Reshaping an antibody against a Candidatus Micrarchaeota deaminase

The starting design is an antibody Fv that lies across a helical face of a deaminase from Candidatus Micrarchaeota and reaches into the adjoining loops. Structures and binding effects here are all computed, and none has been measured.

Target: MKPIGPYSRYVKKGGFIFISGQLGVDDEGRAVGNIELQTRKAIENLIAVIKEAGGRVEDTVKVTVYLRDMRDFNAMNIVYSEYFKKDPPARTTVGVAELPKGALIEIDAMVKV

Starting design: VH: QVQLVQSGAEVKKPGSSVKVSCKASGGSVSDLRISWVRQAPGQGLEWMGWIFSGFGLTNYAQKFQGRVIITADESSNTAYMELNSLKSEDTAVYYCAKMVSLSKEPVYKDPDDDEDIWGQGTMVTVSS VL: DIVLTQTPLSLPVSLGDQASISCRSSQSIDPKYGLSAPHWYLQKPGQSPKLLIYKISNRASGVPDRFSGSGSGTDFTLKISRVEAEDLGVYFCSQVHLVQGTTFGAGTKLELK

Predicted structure:
Amino acid sequence: MKPIGPYSRYVKKGGFIFISGQLGVDDEGRAVGNIELQTRKAIENLIAVIKEAGGRVEDTVKVTVYLRDMRDFNAMNIVYSEYFKKDPPARTTVGVAELPKGALIEIDAMVKV
Amino acid sequence: QVQLVQSGAEVKKPGSSVKVSCKASGGSVSDLRISWVRQAPGQGLEWMGWIFSGFGLTNYAQKFQGRVIITADESSNTAYMELNSLKSEDTAVYYCAKMVSLSKEPVYKDPDDDEDIWGQGTMVTVSS
Amino acid sequence: DIVLTQTPLSLPVSLGDQASISCRSSQSIDPKYGLSAPHWYLQKPGQSPKLLIYKISNRASGVPDRFSGSGSGTDFTLKISRVEAEDLGVYFCSQVHLVQGTTFGAGTKLELK
Repeated sequence: MKPIGPYSRYVKKGGFIFISGQLGVDDEGRAVGNIELQTRKAIENLIAVIKEAGGRVEDTVKVTVYLRDMRDFNAMNIVYSEYFKKDPPARTTVGVAELPKGALIEIDAMVKV
Repeated sequence: QVQLVQSGAEVKKPGSSVKVSCKASGGSVSDLRISWVRQAPGQGLEWMGWIFSGFGLTNYAQKFQGRVIITADESSNTAYMELNSLKSEDTAVYYCAKMVSLSKEPVYKDPDDDEDIWGQGTMVTVSS
Repeated sequence: DIVLTQTPLSLPVSLGDQASISCRSSQSIDPKYGLSAPHWYLQKPGQSPKLLIYKISNRASGVPDRFSGSGSGTDFTLKISRVEAEDLGVYFCSQVHLVQGTTFGAGTKLELK
């Protein structure tokens, strides 16, 4: 899962891991399914990169969620709450005009080491 | 261990409303996804909706949308289900339940994620 | 909407018999993504439903090993290797879907011949 541009999958610096934006894409890199499926995929892709970087998912301190359509906010939250149930990280959620590959959701994170 | 204890039986007239309570103990109601399920006499189970009050989330079955209101009060550690515009076919036992989690890889695993916990049920009878 | 079809609706048995109850989903169930998971419940007269099997094949705490669950895709089965008197009652399959909601089968009454 190489970057599709001039950026790193993650950067470790200053006691933190900065995770690049993860799309709600399948193993073939396709953004398929509704917001429920894409939210699960985006979070699972995020978790995979955190683990690859040697971080612990429970040490996540900040998450940013980018939605194509803010009408998906409630459905996204329902799925998100199954992964971040207790002591969740700080979070920003914003609506955006478009995402790469026509995705419905993108998620990045900052993790303490 | 989390336990759920419901309010007592009620007899209601058509067109009125009922509000059933579900008091949690052994844990905070705000940490639980509490579902409401009903069962008419001699019939099967019917899901009505759930609340995850710690995150301000609710979800209602389409059949009950507009008639059911599910809430929770952290100070009394109690969830509530209110059903409006009652009809005779709403005669049923109403259960609250915390059901097992579907999460594949939760970031924080709740000790109760692999357990179901049901209230004892509340009979609501709607008759003229 | 997901529909769960249970067969049979009534299952007369003698104590010591094997019993098998089928649950068929109108949509393919894939617990890998955490969107839905077929469960099995037993309800005895005058009692709340009791979880027997969760996520296809996991026995709930305190459930005897004579109960087993299996299946994939759209077809799921609950088996009782040797029926005891305490096993009599109504069995429900269910599918829990965070966004779409929970669906129950119509039930199978396990009763003495």

Numbering is sequential along each chain. Antibody residues are marked heavy or light, and the rest are the target's.

Heavy CDR-H2 covers the helix carrying Asn77, Ile78 and Ser81, while heavy Arg33 pairs with Glu82. CDR-H3 follows the end of that helix, with heavy Val107 against Val57, Tyr83 and Phe84, heavy Glu105 paired with Lys51, and heavy Asp113 with Lys85. The light chain meets Ile78 and a neighbouring helix around Glu36 and Arg40.

The first round changes heavy leucine 57 to tyrosine, which is predicted to impair binding. The leucine rests against Asn77, whereas the tyrosine variant cannot be placed reliably. The ring may be too bulky here, and the starting design is kept.

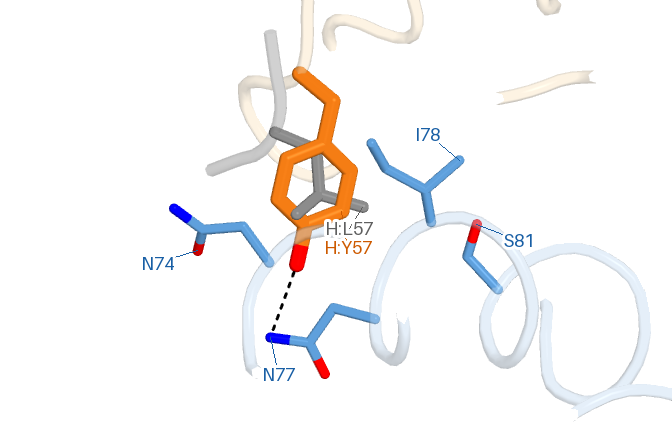
Heavy leucine 57 to tyrosine near the target's Asn77, Ile78 and Ser81, with the old side chain gray, the new one orange and target residues blue. Only one of the repeated predictions is pictured each time, with dashes for its possible hydrogen bonds; only those that persist from model to model count as bonds in the text.

Round two changes heavy serine 101 to asparagine and comes out ahead in the prediction. Serine hydrogen-bonds to Glu82 and Lys85, but asparagine keeps only Glu82. The antibody shifts, bringing heavy Lys104 against Glu82 and Tyr83 while heavy Val107 loses some hydrophobic contact. The gain may lie in this reseating of the loop, and the change is carried forward.

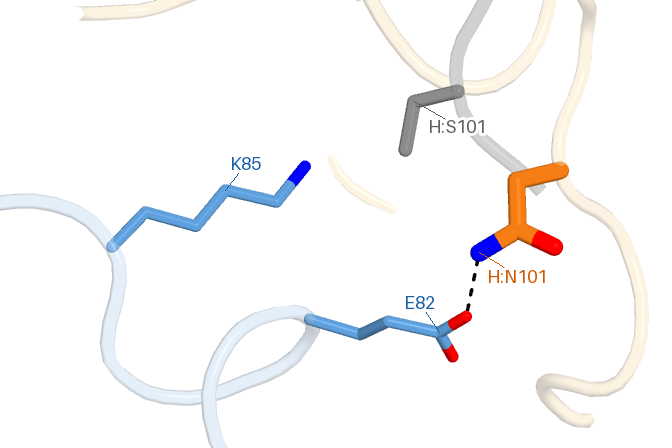
Heavy serine 101 to asparagine, with the target's Glu82 and Lys85.

Round three combines heavy aspartate 31 to tryptophan, heavy tyrosine 108 to asparagine and light valine 99 to asparagine. Predicted binding is essentially unchanged. Heavy Trp31 reaches Lys85 and Lys86, where the aspartate had no lasting contact. Heavy Asn108 gives up the tyrosine's hold on Glu44 and Ile47 for a hydrogen bond to the Lys86 backbone. Light Asn99 keeps the valine's neighbours and adds hydrogen bonds to Glu36 and the Ala75 backbone. Gains and losses may cancel as the pose shifts, and none of these changes is adopted.

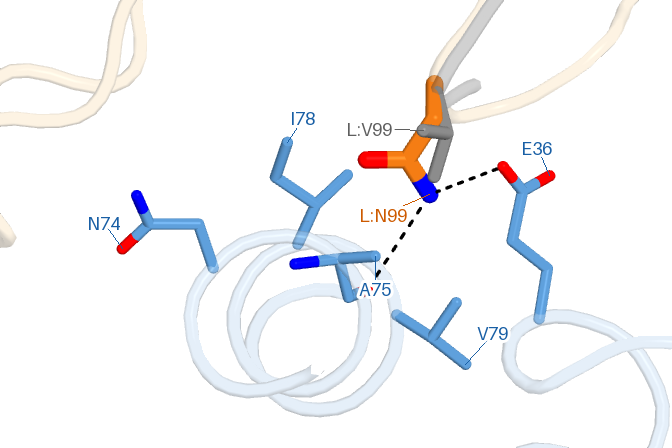
Light valine 99 to asparagine, with the target's Glu36, Ala75 and Ile78.

Round four takes heavy phenylalanine 52 to lysine, heavy tyrosine 108 to asparagine and light valine 99 to asparagine, and scores above the best design so far. The phenylalanine simply leans on Ser81. Lysine also hydrogen-bonds to its side chain and backbone and forms a salt bridge with Glu82. Light Asn99 again bonds to Glu36 and Ala75, heavy Asn108 moves to Glu58 and Lys85, and the shifted CDR-H3 gains hydrogen bonds with Glu82. Comparison with round three points to the lysine, though it is never tested alone. All three changes are kept.

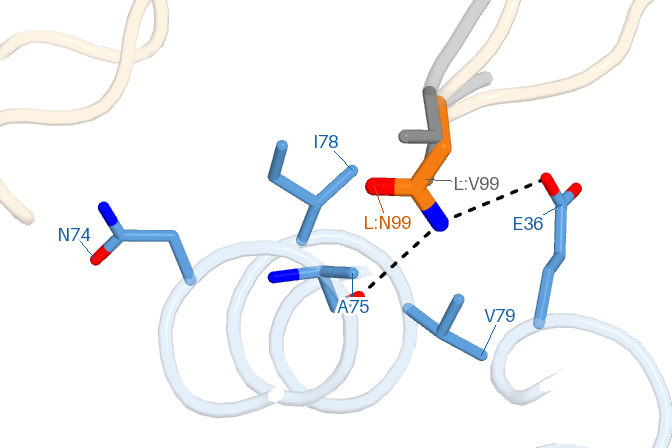
Light valine 99 to asparagine, beside the target's Glu36, Ala75, Ile78 and Val79.

In round five, heavy aspartate 110 to asparagine is expected to hurt badly. In the current pose the aspartate forms a salt bridge with Lys85, and without it no dependable pose emerges. Since the amide is nearly the same size, charge is probably what matters. The aspartate stays.

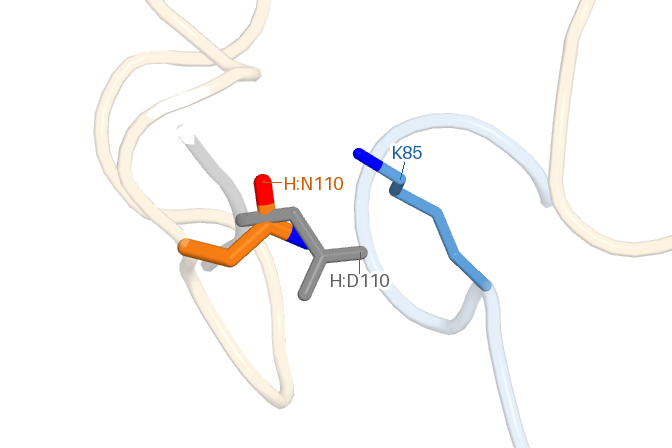
Heavy aspartate 110 to asparagine, with the target's Lys85.

Round six turns heavy valine 107 to isoleucine, and predicted binding is sharply reduced. Both residues touch Val57, Glu58, Tyr83 and Phe84 and make a main-chain hydrogen bond with Tyr83. Nearby, however, heavy Asn101 and heavy Leu102 lose contacts with Glu82. The extra carbon may lever the loop out of a snug seat, so valine remains.

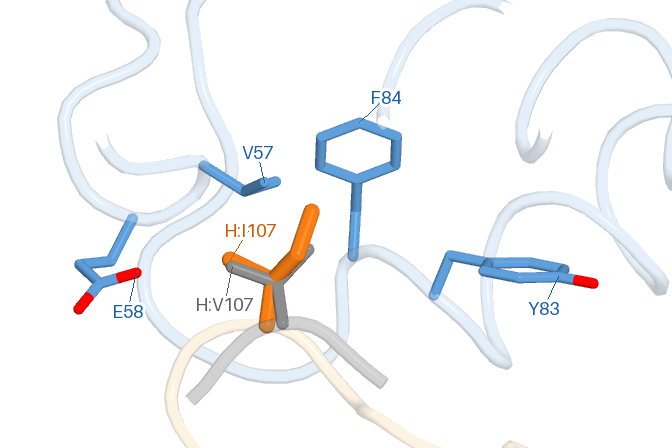
Heavy valine 107 to isoleucine among the target's Val57, Glu58, Tyr83 and Phe84.

With heavy phenylalanine 55 to tyrosine, round seven falls behind in the prediction. The ring still lies against Ser81, Lys85 and Pro88, and hydrogen bonds to the Phe84 and Lys85 backbone are added, while heavy Asn101 loosens against Glu82. Those bonds may not repay the cost of taking a hydroxyl out of water. Phenylalanine is retained.

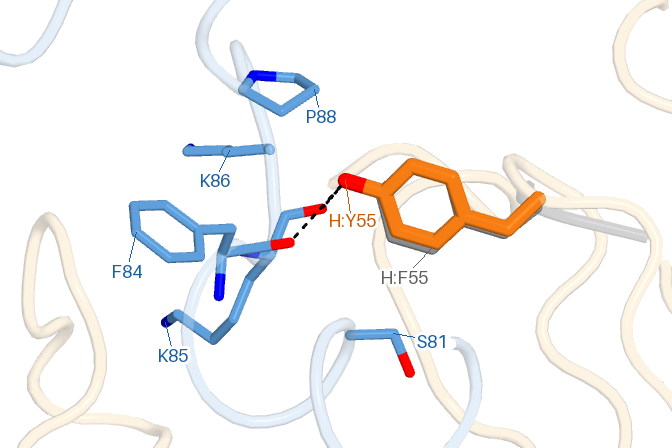
Heavy phenylalanine 55 to tyrosine, with the target's Ser81, Phe84, Lys85 and Pro88.

Round eight changes heavy aspartate 113 to tyrosine, light aspartate 30 to serine and light tyrosine 33 to isoleucine, and scores far below the best design so far. Beforehand, heavy Asp113 pairs with Lys85, light Asp30 grazes Lys41, and light Tyr33 lies against Lys41 and Glu44. The variant has no trustworthy placement. Losing the salt bridge is a plausible cause, but the effects cannot be separated, and the set is dropped.

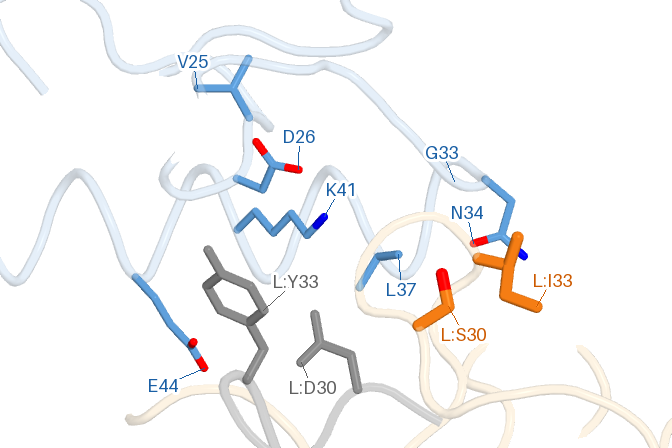
Light tyrosine 33 to isoleucine and light aspartate 30 to serine, laid onto the earlier design's pose near the target's Leu37, Lys41 and Glu44.

Round nine brings heavy proline 106 to tyrosine, light glycine 34 to aspartate and light asparagine 99 to phenylalanine. Together they are predicted to impair binding severely. The proline's contact with Lys85 becomes a glancing one, and light Asp34 loses the glycine's faint touch on Arg40. Light Phe99 extends to Val79 but forfeits the hydrogen bonds to Glu36 and Ala75. CDR-H3 also loses bonds with Glu82, perhaps because replacing proline and glycine disturbs loop shapes. Nothing is kept.

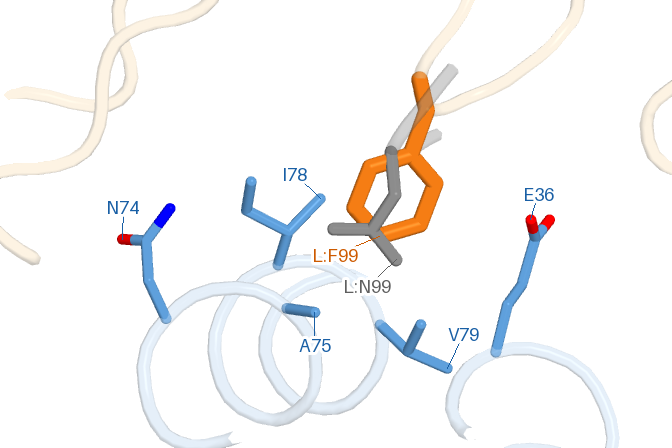
Light asparagine 99 to phenylalanine, with the target's Glu36, Ala75, Ile78 and Val79.

Light leucine 35 to proline, in round ten, leaves predicted binding greatly reduced. Leucine lies along Glu36, Leu37 and Arg40, while the proline variant finds no convincing position. Proline shortens the hydrophobic reach and constrains the backbone, and either could unseat CDR-L1. Leucine stays.

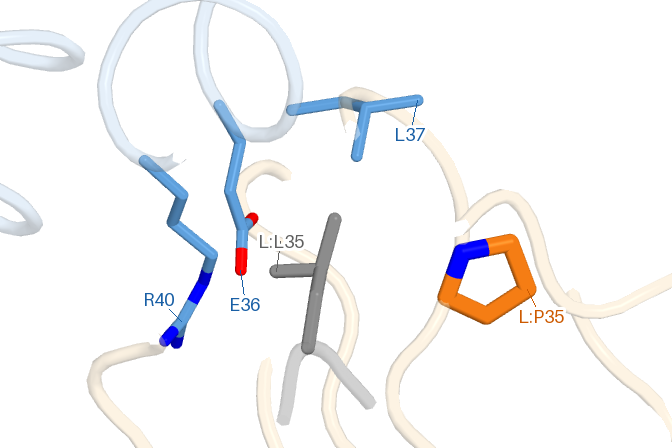
Light leucine 35 to proline, laid onto the earlier design's pose beside the target's Glu36, Leu37 and Arg40.

Round eleven changes heavy valine 29 to isoleucine, heavy aspartate 31 to tryptophan and light glutamine 100 to arginine, a set that is expected to help. Heavy position 29 makes no steady contact either way. Heavy Trp31 lies against Lys86, sacrificing the salt bridge the aspartate makes in this pose. Light Arg100 turns a marginal contact into a salt bridge with Glu36. That pairing is an attractive explanation but is not isolated, and all three go forward.

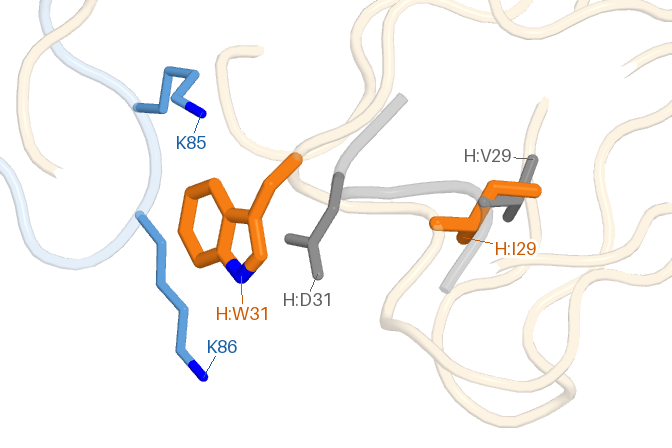
Heavy aspartate 31 to tryptophan and heavy valine 29 to isoleucine, with the target's Lys85 and Lys86.

Round twelve changes heavy lysine 52 to leucine, heavy phenylalanine 55 to asparagine and heavy asparagine 108 to tyrosine, and comes out far behind in the prediction. Heavy Leu52 still touches Ser81 but loses the hydrogen bonds and the Glu82 salt bridge. Heavy Asn55 exchanges the ring's packing for a bond to the Phe84 backbone, and heavy Tyr108 returns to Glu44 and Ile47. With CDR-H3 also losing bonds to Glu82, a weakened hold on the helix end seems likely. The set is discarded.

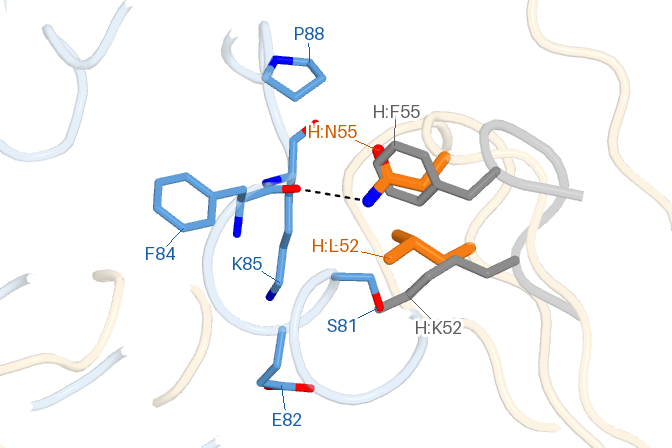
Heavy phenylalanine 55 to asparagine and heavy lysine 52 to leucine, with the target's Ser81, Glu82, Phe84 and Lys85.

In round thirteen, heavy leucine 57 to phenylalanine scores well below the best design so far. The ring keeps Asn77 and Ile78 and adds Ser81, so the contacts do not explain the large drop. Together with the earlier tyrosine, it suggests that aromatic bulk fits poorly here. Leucine is kept.

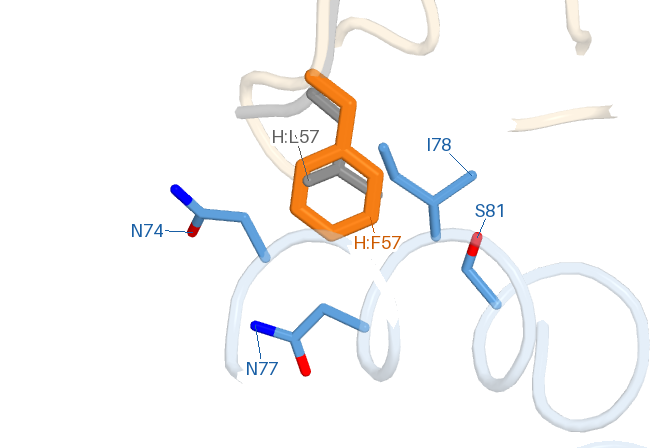
Heavy leucine 57 to phenylalanine beside the target's Asn77, Ile78 and Ser81.

Round fourteen changes heavy aspartate 113 to asparagine, which is expected to hurt considerably. The Lys85 salt bridge disappears, the asparagine finds no stable partner, and other CDR-H3 contacts with Glu82, Lys85 and Glu58 fall away. As round eight hinted, this position appears to need its charge, and aspartate remains.

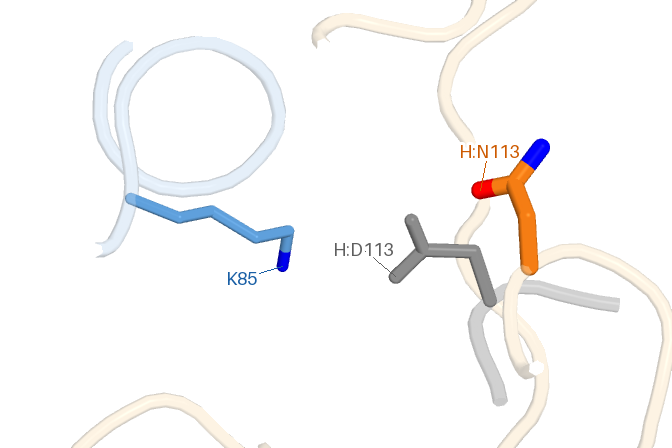
Heavy aspartate 113 to asparagine, with the target's Lys85.

The best design overall comes from round eleven, with heavy Ile29, Trp31, Lys52, Asn101 and Asn108, and light Asn99 and Arg100. Its predicted binding is much improved over the start, although the modelled interface is only moderately certain.

Final design: VH: QVQLVQSGAEVKKPGSSVKVSCKASGGSISWLRISWVRQAPGQGLEWMGWIKSGFGLTNYAQKFQGRVIITADESSNTAYMELNSLKSEDTAVYYCAKMVNLSKEPVNKDPDDDEDIWGQGTMVTVSS VL: DIVLTQTPLSLPVSLGDQASISCRSSQSIDPKYGLSAPHWYLQKPGQSPKLLIYKISNRASGVPDRFSGSGSGTDFTLKISRVEAEDLGVYFCSQVHLNRGTTFGAGTKLELK

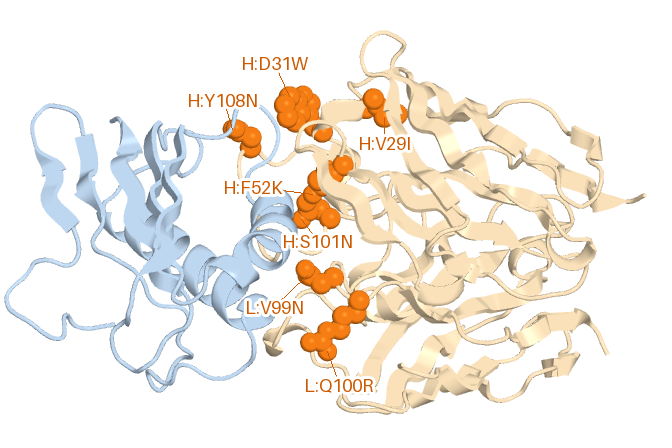
The final complex, with the target pale blue, the antibody pale orange and side chains that differ from the start as orange spheres.

The predictions favor a binder that grips the helix end at Ser81 and Glu82, using positive side chains at heavy 33 and 52 and hydrogen bonds from heavy 101 to 103, with asparagine at 101. Lys85 wants negative charge at both heavy 110 and 113. Around Glu36, light Asn99 and Arg100 look suitable, though that evidence comes only from combined changes.

The favored hydrophobic contacts are closely sized: valine at heavy 107, leucine at heavy 57 and light 35, and phenylalanine at heavy 55. The predictions argue against neutralizing the aspartates facing Lys85, enlarging heavy 57 or 107, adding a hydroxyl at heavy 55, or putting proline at light 35. On this surface, an extra local contact does not by itself mean better predicted binding.